The target was a NUDIX hydrolase from the Parcubacteria group.

Target sequence: MKLIGIAVVILYDDNKKILMQQRGNDEKYYAGYWGCFGGHMENDETPKDALERELVEELEYKVKNPVLLVTNEFIDGDSKIVTHNFIEKYDKSQQLVQHEGKGYGWFTVDDALKLKITDLRRDTLLKARNFLDEC

Starting minibinder sequence: SSGMSPEELAELIVERLSERLPLSEELKEAMRKDLVWVLSEGFSDPVSVAVAYLFSAFVEYTGSGSRSDRQIIKEVVEEVLG

The predicted pose of the binder on its target:
């Protein structure tokens, strides 16, 4: 059984809108679906290490104090996929610098729940809403 | 939005965008379809959703999107939708 680690983060702004990105229409899986920024954990990375690397690469954004919302697990063939889902207040002193191929937007959580999203993403968004309601 | 249908609003937004951004006919059509859907769906913040979809389409079709591109999209959507 292979373990595949993934780390993603939901950034939220002062209006409690969350940042999401859309997959391209030519993607093999989940074309046109909306998701979070992040990616695969490499080698000996912790989930936070992976977030730091991925968000600098994708957005030129340095994560500061991400909070774990939920860890999801599922089996895909001979692999166990483990996703660590974080949330962080967007540090607006850092301007997002979009890298090519990444369309994104800010949504209320309720609007994000109406987008094309996976069931696992839906669960994460519901937990994010609970977190934001306590803020 | 002075009584305009989603189709009429989408057309106006795309027309104004094409004055400021290099839009192919294929991209214009994709944007119109996205806008009609967004404006018909009943989102709580349709301005923000429209901006997200239009910027995503722009990046998809052109291969890139700058902050100034996104700002232009935002300005046009806000001018038309308020």
């Amino acid at each position: 059984m292979k373990l595949i680690g993934i780390a993603v983060v939901i950034l939220y702004d002062d209006n409690k809108k969350i940042l999401m990105q859309q997959r391209g229409n030519d993607e093999k899986y989940y074309a046109g679906y909306w998701g979070c920024f992040g990616g695969h954990m490499e080698n000996d990375e912790t989930p936070k290490d992976a977030l730091e690397r991925e968000l600098v690469e994708e957005l030129e954004y340095k994560v500061k104090n991400p909070v774990l919302l939920v860890t999801n697990e599922f089996i895909d063939g001979d692999s166990k996929i483990v996703t660590h889902n974080f949330i962080e207040k967007y540090d607006k002193s850092q301007q997002l610098v979009q890298h090519e191929g990444k369309g994104y937007g800010w949504f209320t959580v309720d609007d994000a729940l109406k987008l094309k999203i996976t069931d696992l993403r839906r669960d994460t968004l519901l937990k994010a809403r609970n977190f934001l309601d306590e803020c | 939005s002075s009584g305009m249908s989603p189709e009429e609003l989408a057309e106006l937004i795309v027309e104004r965008l094409s004055e400021r951004l290099p839009l192919s006919e294929e991209l214009k059509e994709a944007m119109r379809k996205d806008l009609v859907w967004v404006l018909s769906e009943g989102f709580s913040d349709p301005v923000s959703v429209a901006v997200a979809y239009l910027f995503s389409a722009f990046v998809e079709y052109t291969g890139s999107g700058s902050r100034s591109d996104r700002q232009i999209i935002k300005e046009v959507v806000e001018e038309v939708l308020g």

None of these binders was made or assayed, and all structures and effects on binding are computed predictions.

The first step combined F55N and S56N in the binder's third helix, and the variant ranked worse than the starting design. Phe55 had rested against target Gly103 and Tyr104, whereas Asn55 found no stable partner. Asn56 preserved the hydrogen bond that Ser56 made to target Gln22, touched Gly103 and bonded to the Tyr104 backbone. Elsewhere, binder Val59 lost touch with target Lys102, and binder Arg70 with Tyr104. The new contacts apparently did not make up for the lost packing, although the two substitutions were not separated.

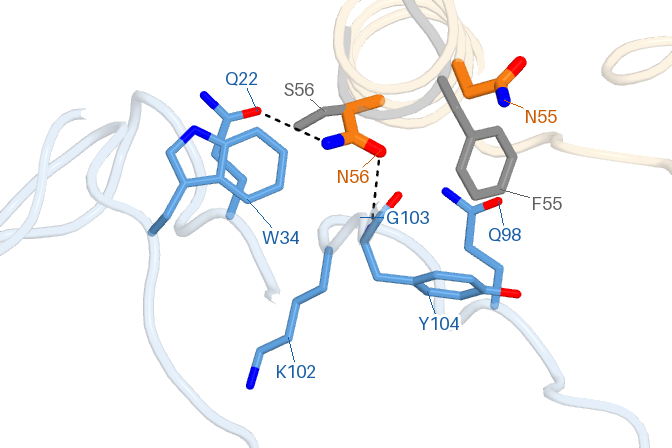
F55N and S56N near target Gln22, Gly103 and Tyr104, with old side chains in gray, new ones in orange and target residues in blue. Throughout, dashed lines are the polar contacts of just the one model drawn; a bond that most other predictions lack is treated as absent in the text.

The second step, E60N, was predicted to leave binding about the same. Glu60, in the third helix, had lain against target Gly24 and hydrogen-bonded to the Asn25 backbone, but it also placed a negative charge near target Asp26. The shorter, neutral Asn60 only grazed Gly24 and Asn25. Relief from repulsion may have offset the lost contacts, and the starting design remained the running best.

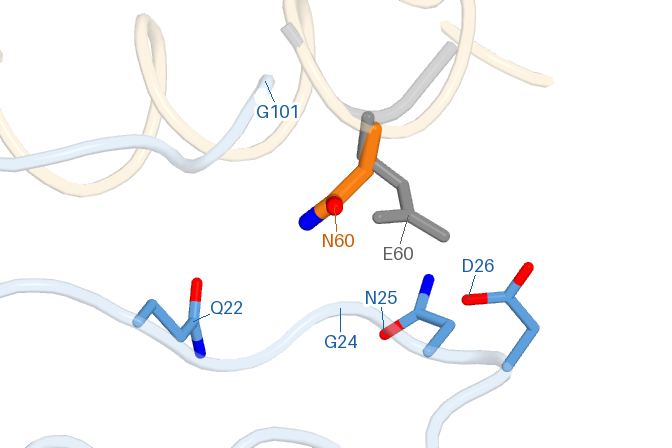
E60N beside target Gly24, Asn25 and Asp26.

Y53N and R70Q, introduced together in the third step, were predicted to weaken binding greatly. Tyr53, in the third helix, had hydrogen-bonded to target Trp34 and pressed against both Trp34 and Leu115, while Asn53 scarcely reached Trp34. In the fourth helix, Arg70 had lain against target Tyr104, which Gln70 only brushed. Both replacements gave up contact with an aromatic target residue, and either could have contributed.

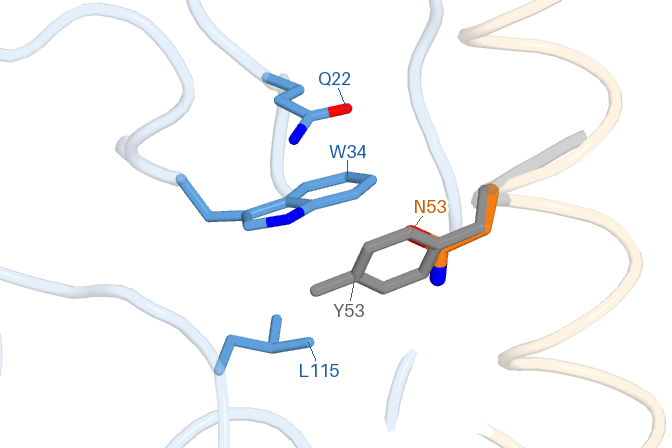
Y53N with target Gln22, Trp34 and Leu115.

The fourth step paired S48D with S56N, and the predicted effect was strongly negative. In the third helix, Asp48 turned the hydrogen bond between Ser48 and target Lys17 into a salt bridge, while Asn56 kept the bond to Gln22 and touched Gly103. Binder Arg70 also gained a bond to the Tyr104 backbone. However, binder Val49, Phe55 and Val59 lost their respective contacts with target Asp111, Tyr104 and Lys102. Lys17 already had an acidic partner in binder Asp45, so another may have added little while the surrounding fit loosened.

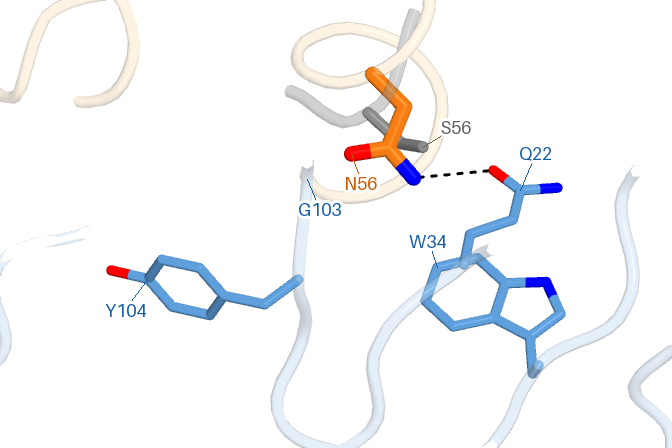
S56N among target Gln22, Trp34, Gly103 and Tyr104.

In the fifth step, F43I gave a design expected to be a much weaker binder. From the loop before the third helix, Phe43 had spanned target Asp111, Lys114 and Leu115. Ile43 reached only Lys114, and the loss came despite a new bond from binder Arg70 to the target's Tyr104 backbone. Hydrophobicity alone seemed insufficient here, probably because a compact, branched side chain could not cover the same surface as a flat ring.

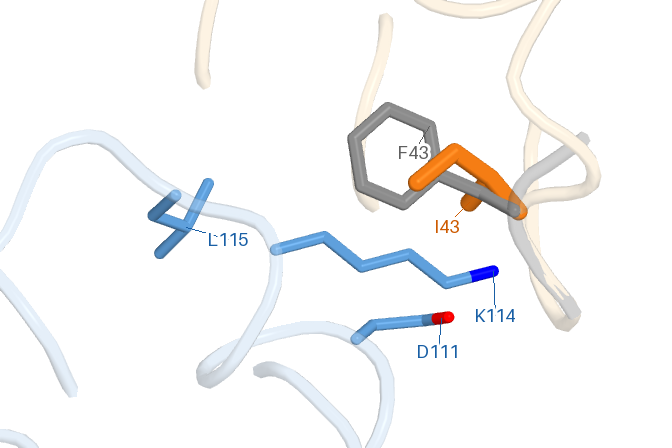
F43I against target Asp111, Lys114 and Leu115.

The sixth step, F55L, was predicted to diminish binding. Leu55 made only marginal contact with target Tyr104, where Phe55 had covered both Gly103 and Tyr104. Glycine leaves the backbone exposed, and the adjoining tyrosine offers a ring, so this surface plausibly suited an aromatic partner better than either leucine or asparagine.

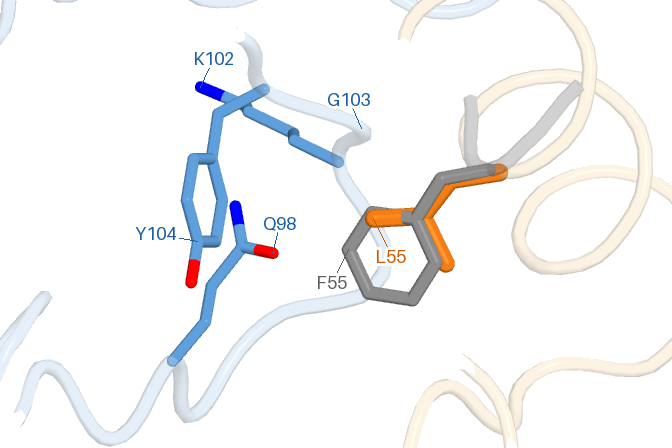
F55L next to target Gly103 and Tyr104.

R67V, the seventh step, was predicted to strengthen binding and became part of the running best. Arg67, in the fourth helix, had both touched and hydrogen-bonded to target Gln95, and Val67 retained only the packing. The contacts therefore did not explain the gain. One possibility is that a short side chain gave up less freedom on binding than a long, flexible arginine.

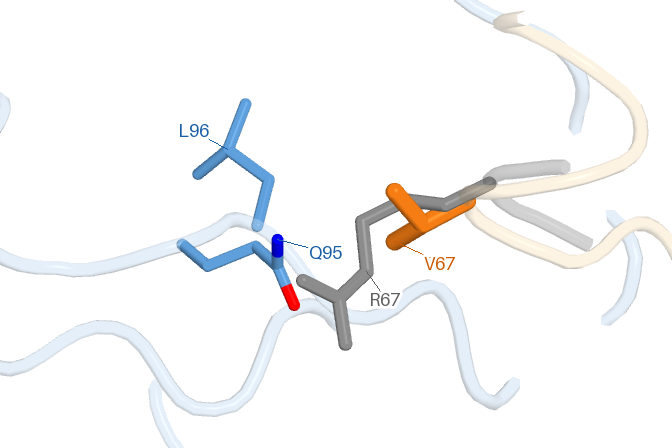
R67V near target Gln95 and Leu96.

With V59L and E60D in the eighth step, the design ranked far worse than the running best. Val59, in the third helix, had fitted along target Gly101, Lys102 and Gly103, and Leu59 lost Gly103. Asp60 kept the bond to the Asn25 backbone and added packing and further hydrogen bonding with Asn25, but its charge remained near Asp26. Binder Arg70 gained a bond to the Tyr104 backbone, while binder Ser48, Val49 and Phe55 lost contacts with target Lys17, Asp111 and Gly103, respectively. These scattered losses suggested that the helix sat less well, without showing which substitution was responsible.

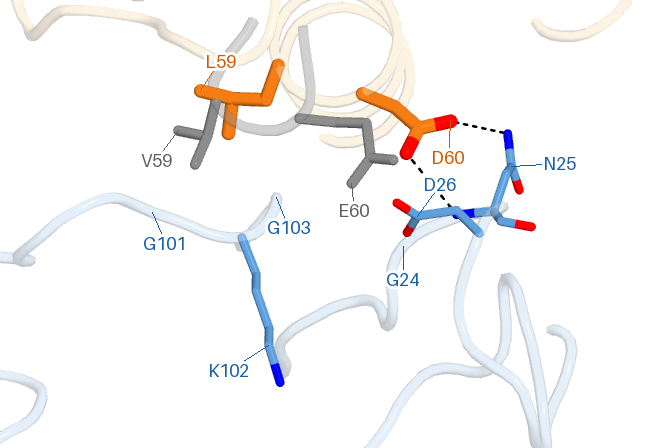
V59L and E60D with target Asn25, Asp26, Gly101, Lys102 and Gly103.

The ninth step tested E60P, which was predicted to diminish binding sharply. Pro60 removed the charge near target Asp26, but it lost the bond to the Asn25 backbone and held no consistent target contact. Because asparagine had been tolerated with little contact, the larger penalty probably came from proline itself, which lacks the backbone amide hydrogen needed within a helix.

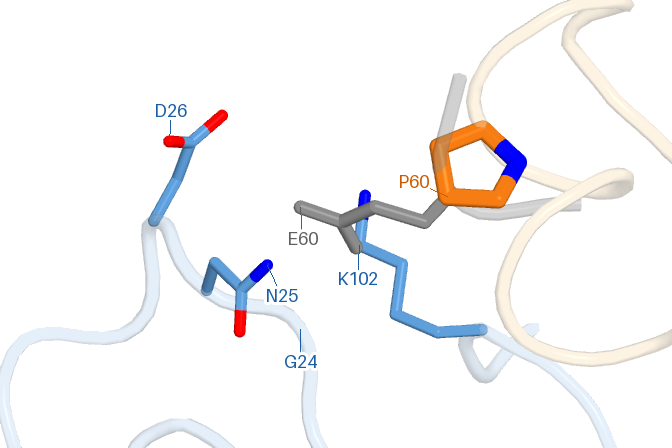
E60P near target Gly24, Asn25 and Asp26.

The tenth step combined A52G and E60Q, and the result was expected to be a stronger binder. Both were carried into the running best alongside R67V. Gln60 kept the hydrogen bond to the target's Asn25 backbone and nestled against Gly24 and Asn25, offering the reach of glutamate without a like charge beside Asp26. In the same helix, Ala52 had contacted target Trp34 and Phe107, whereas Gly52 only skimmed Trp34, Tyr104 and Gly105. The glutamine offered the more obvious chemical explanation, but neither substitution was tested alone.

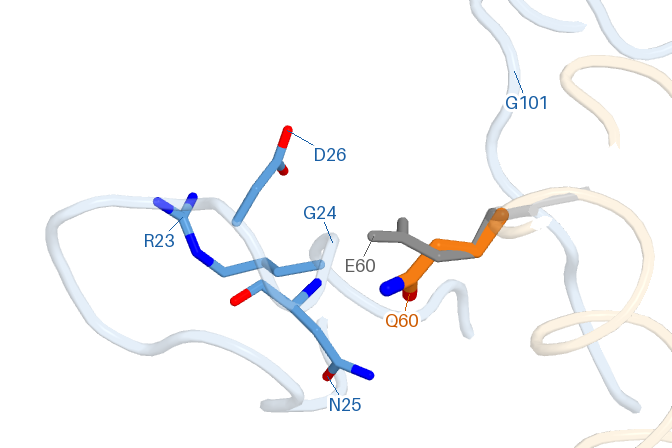
E60Q alongside target Gly24, Asn25 and Asp26.

For Q60R, the eleventh step, the predicted effect was negative. Arg60 hydrogen-bonded to target Gln22 and gave up the contacts of Gln60 with Gly24 and Asn25. Although a positive charge might have complemented Asp26, no salt bridge appeared. The longer side chain seemed to fit this loop less well than glutamine.

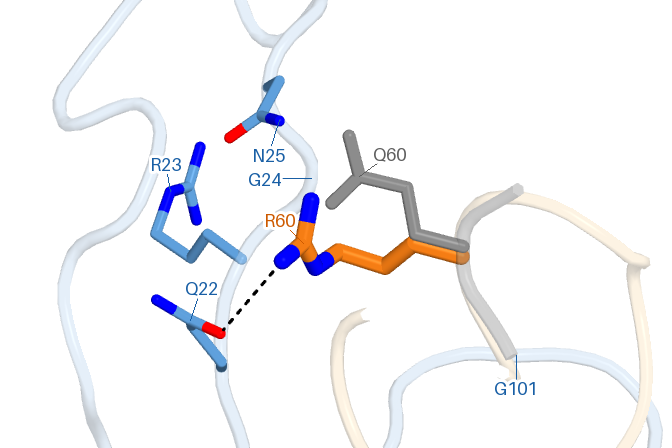
Q60R with target Gln22, Gly24 and Asn25.

In the twelfth step, Y53T with F55Q ranked far worse than the running best. Thr53 lost the hydrogen bond to target Trp34 and the contact with Leu115, and Gln55 left Gly103 and hardly met Tyr104. Binder Phe43 also lost Leu115. Binder Ser56 gained contact with Trp34 and Arg70 bonded to the Tyr104 backbone, but these additions were apparently poor compensation for removing both aromatic side chains from the helix.

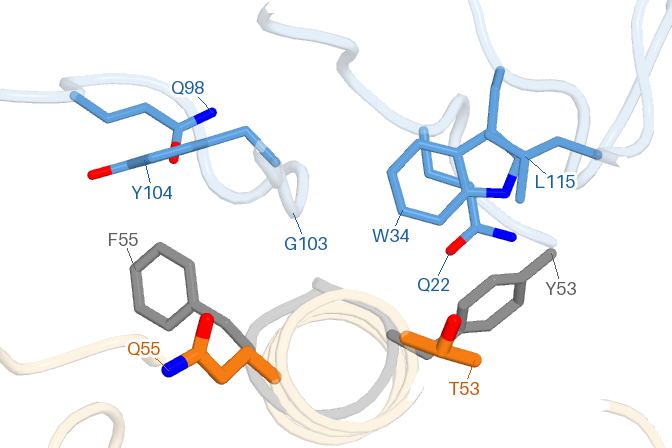
Y53T and F55Q facing target Trp34, Gly103, Tyr104 and Leu115.

F43M and Y53E, the thirteenth step, were predicted to weaken binding severely. The complex could not be modelled with confidence, so no contacts could be assigned to Met43 or Glu53. Both original rings had leaned on target Leu115, with Phe43 also covering Asp111 and Lys114 and Tyr53 engaging Trp34. Replacing them with a flexible chain and a negative charge may have removed the anchor at this largely nonpolar patch.

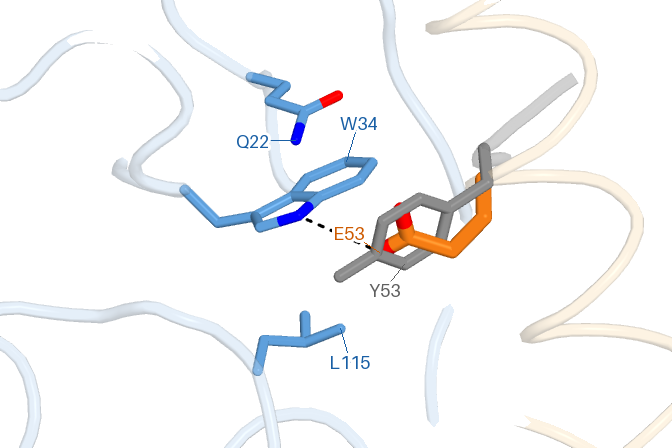
Y53E with target Gln22, Trp34 and Leu115.

The fourteenth step introduced F43V and Y53R, and the variant was expected to be a far weaker binder. It adopted a different pose, in which Val43 touched only target Lys114. Arg53 lay against Leu115 and hydrogen-bonded to the Lys114 backbone, but no longer engaged Trp34. The shift was consistent with the two aromatic residues helping to set the binder's position, though their separate roles could not be resolved here.

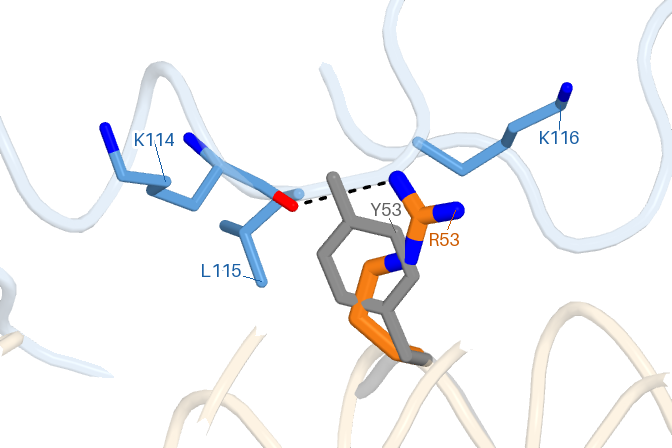
Y53R near target Lys114, Leu115 and Lys116, with the old binder superimposed on the new pose.

Q60L, in the fifteenth step, ranked worse than the running best. Leucine is neutral like glutamine, but its side chain could not hydrogen-bond to the target's Asn25 backbone, and it made only faint contact with Gly24 and Asn25. This suggested that the advantage of glutamine over leucine lay in a polar tip that reached the loop.

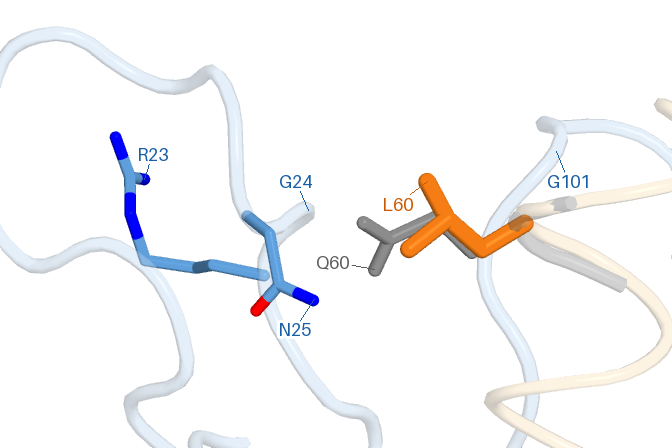
Q60L beside target Gly24 and Asn25.

The sixteenth step, V49P, had a large negative predicted effect. Val49, early in the third helix, had contacted target Phe107 and Asp111, and Pro49 kept only Phe107. Binder Tyr53 gained contact with target Gln22, but Ser48 lost its bond to Lys17, Val59 lost Gly103, and Gln60 lost its bond to the Asn25 backbone. Changes so far along the helix suggested that proline had altered its shape or seating.

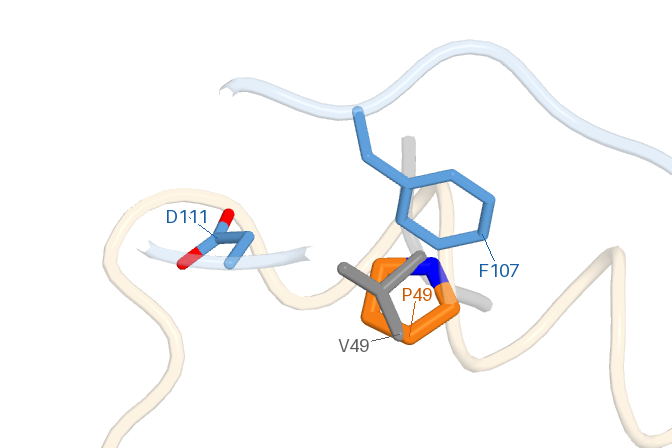
V49P against target Phe107 and Asp111.

In the seventeenth step, Y53S was predicted to weaken binding and was not retained. Ser53 barely reached target Trp34, losing both the hydrogen bond and the contact with Leu115. Binder Ser56 picked up contact with Trp34, while Phe43 lost Leu115, as it had in the variant containing Thr53. This single substitution showed that Tyr53 mattered on its own in the predictions. Its ring probably supplied nonpolar surface and carried the hydroxyl to a position that serine could not reach.

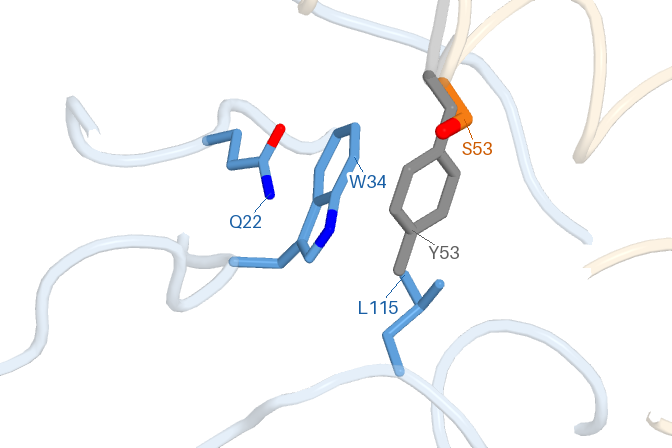
Y53S with target Gln22, Trp34 and Leu115.

The best design overall came from the tenth step. It carried A52G, E60Q and R67V, ranked better than the starting design and had a confidently predicted interface.

Final sequence: SSGMSPEELAELIVERLSERLPLSEELKEAMRKDLVWVLSEGFSDPVSVAVGYLFSAFVQYTGSGSVSDRQIIKEVVEEVLG

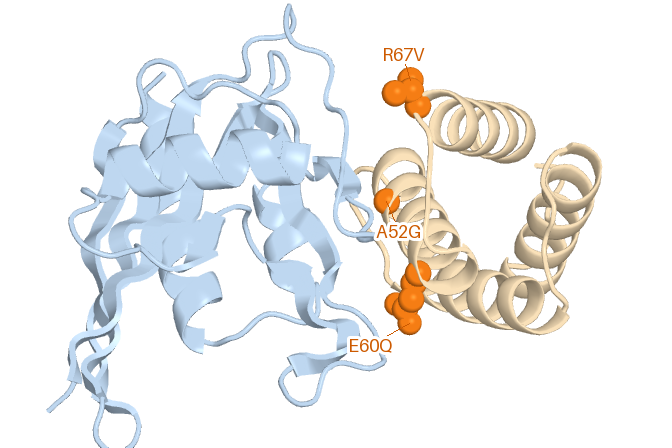
The final complex, with the target in pale blue, the binder in pale orange and the side chains that differ from the start as orange spheres.

For this target, the predictions favored aromatic side chains at three binder positions: Phe43 across target Asp111, Lys114 and Leu115, Tyr53 against Trp34 and Leu115, and Phe55 over Gly103 and Tyr104. Every variant that replaced one of them ranked worse. Compact nonpolar side chains filled out the modelled interface, with binder Val49 against target Phe107 and Asp111, Val59 along Gly101 to Gly103, and Val67 against Gln95. At binder position 60, the favored residue was a neutral glutamine long enough to hydrogen-bond to the target's Asn25 backbone, although its gain was seen only together with Gly52.

The best design also kept a polar network in which the binder's Gly42 backbone bonded to target Lys114, Ser44 to Thr108 and Asp111, and Asp45 to Lys17 and Asp111. Binder Gly42, Ser44 and Asp45 were never varied. The support for binder Ser48 at target Lys17, Ser56 at Gln22, Arg70 at Tyr104 and Val59 came only from paired substitutions, so those preferences were less certain. The predictions argued against shrinking the aromatic residues, placing proline in the third helix, and replacing Gln60 with leucine or arginine. They also gave no reason to seek extra hydrogen bonds or salt bridges at the expense of packing.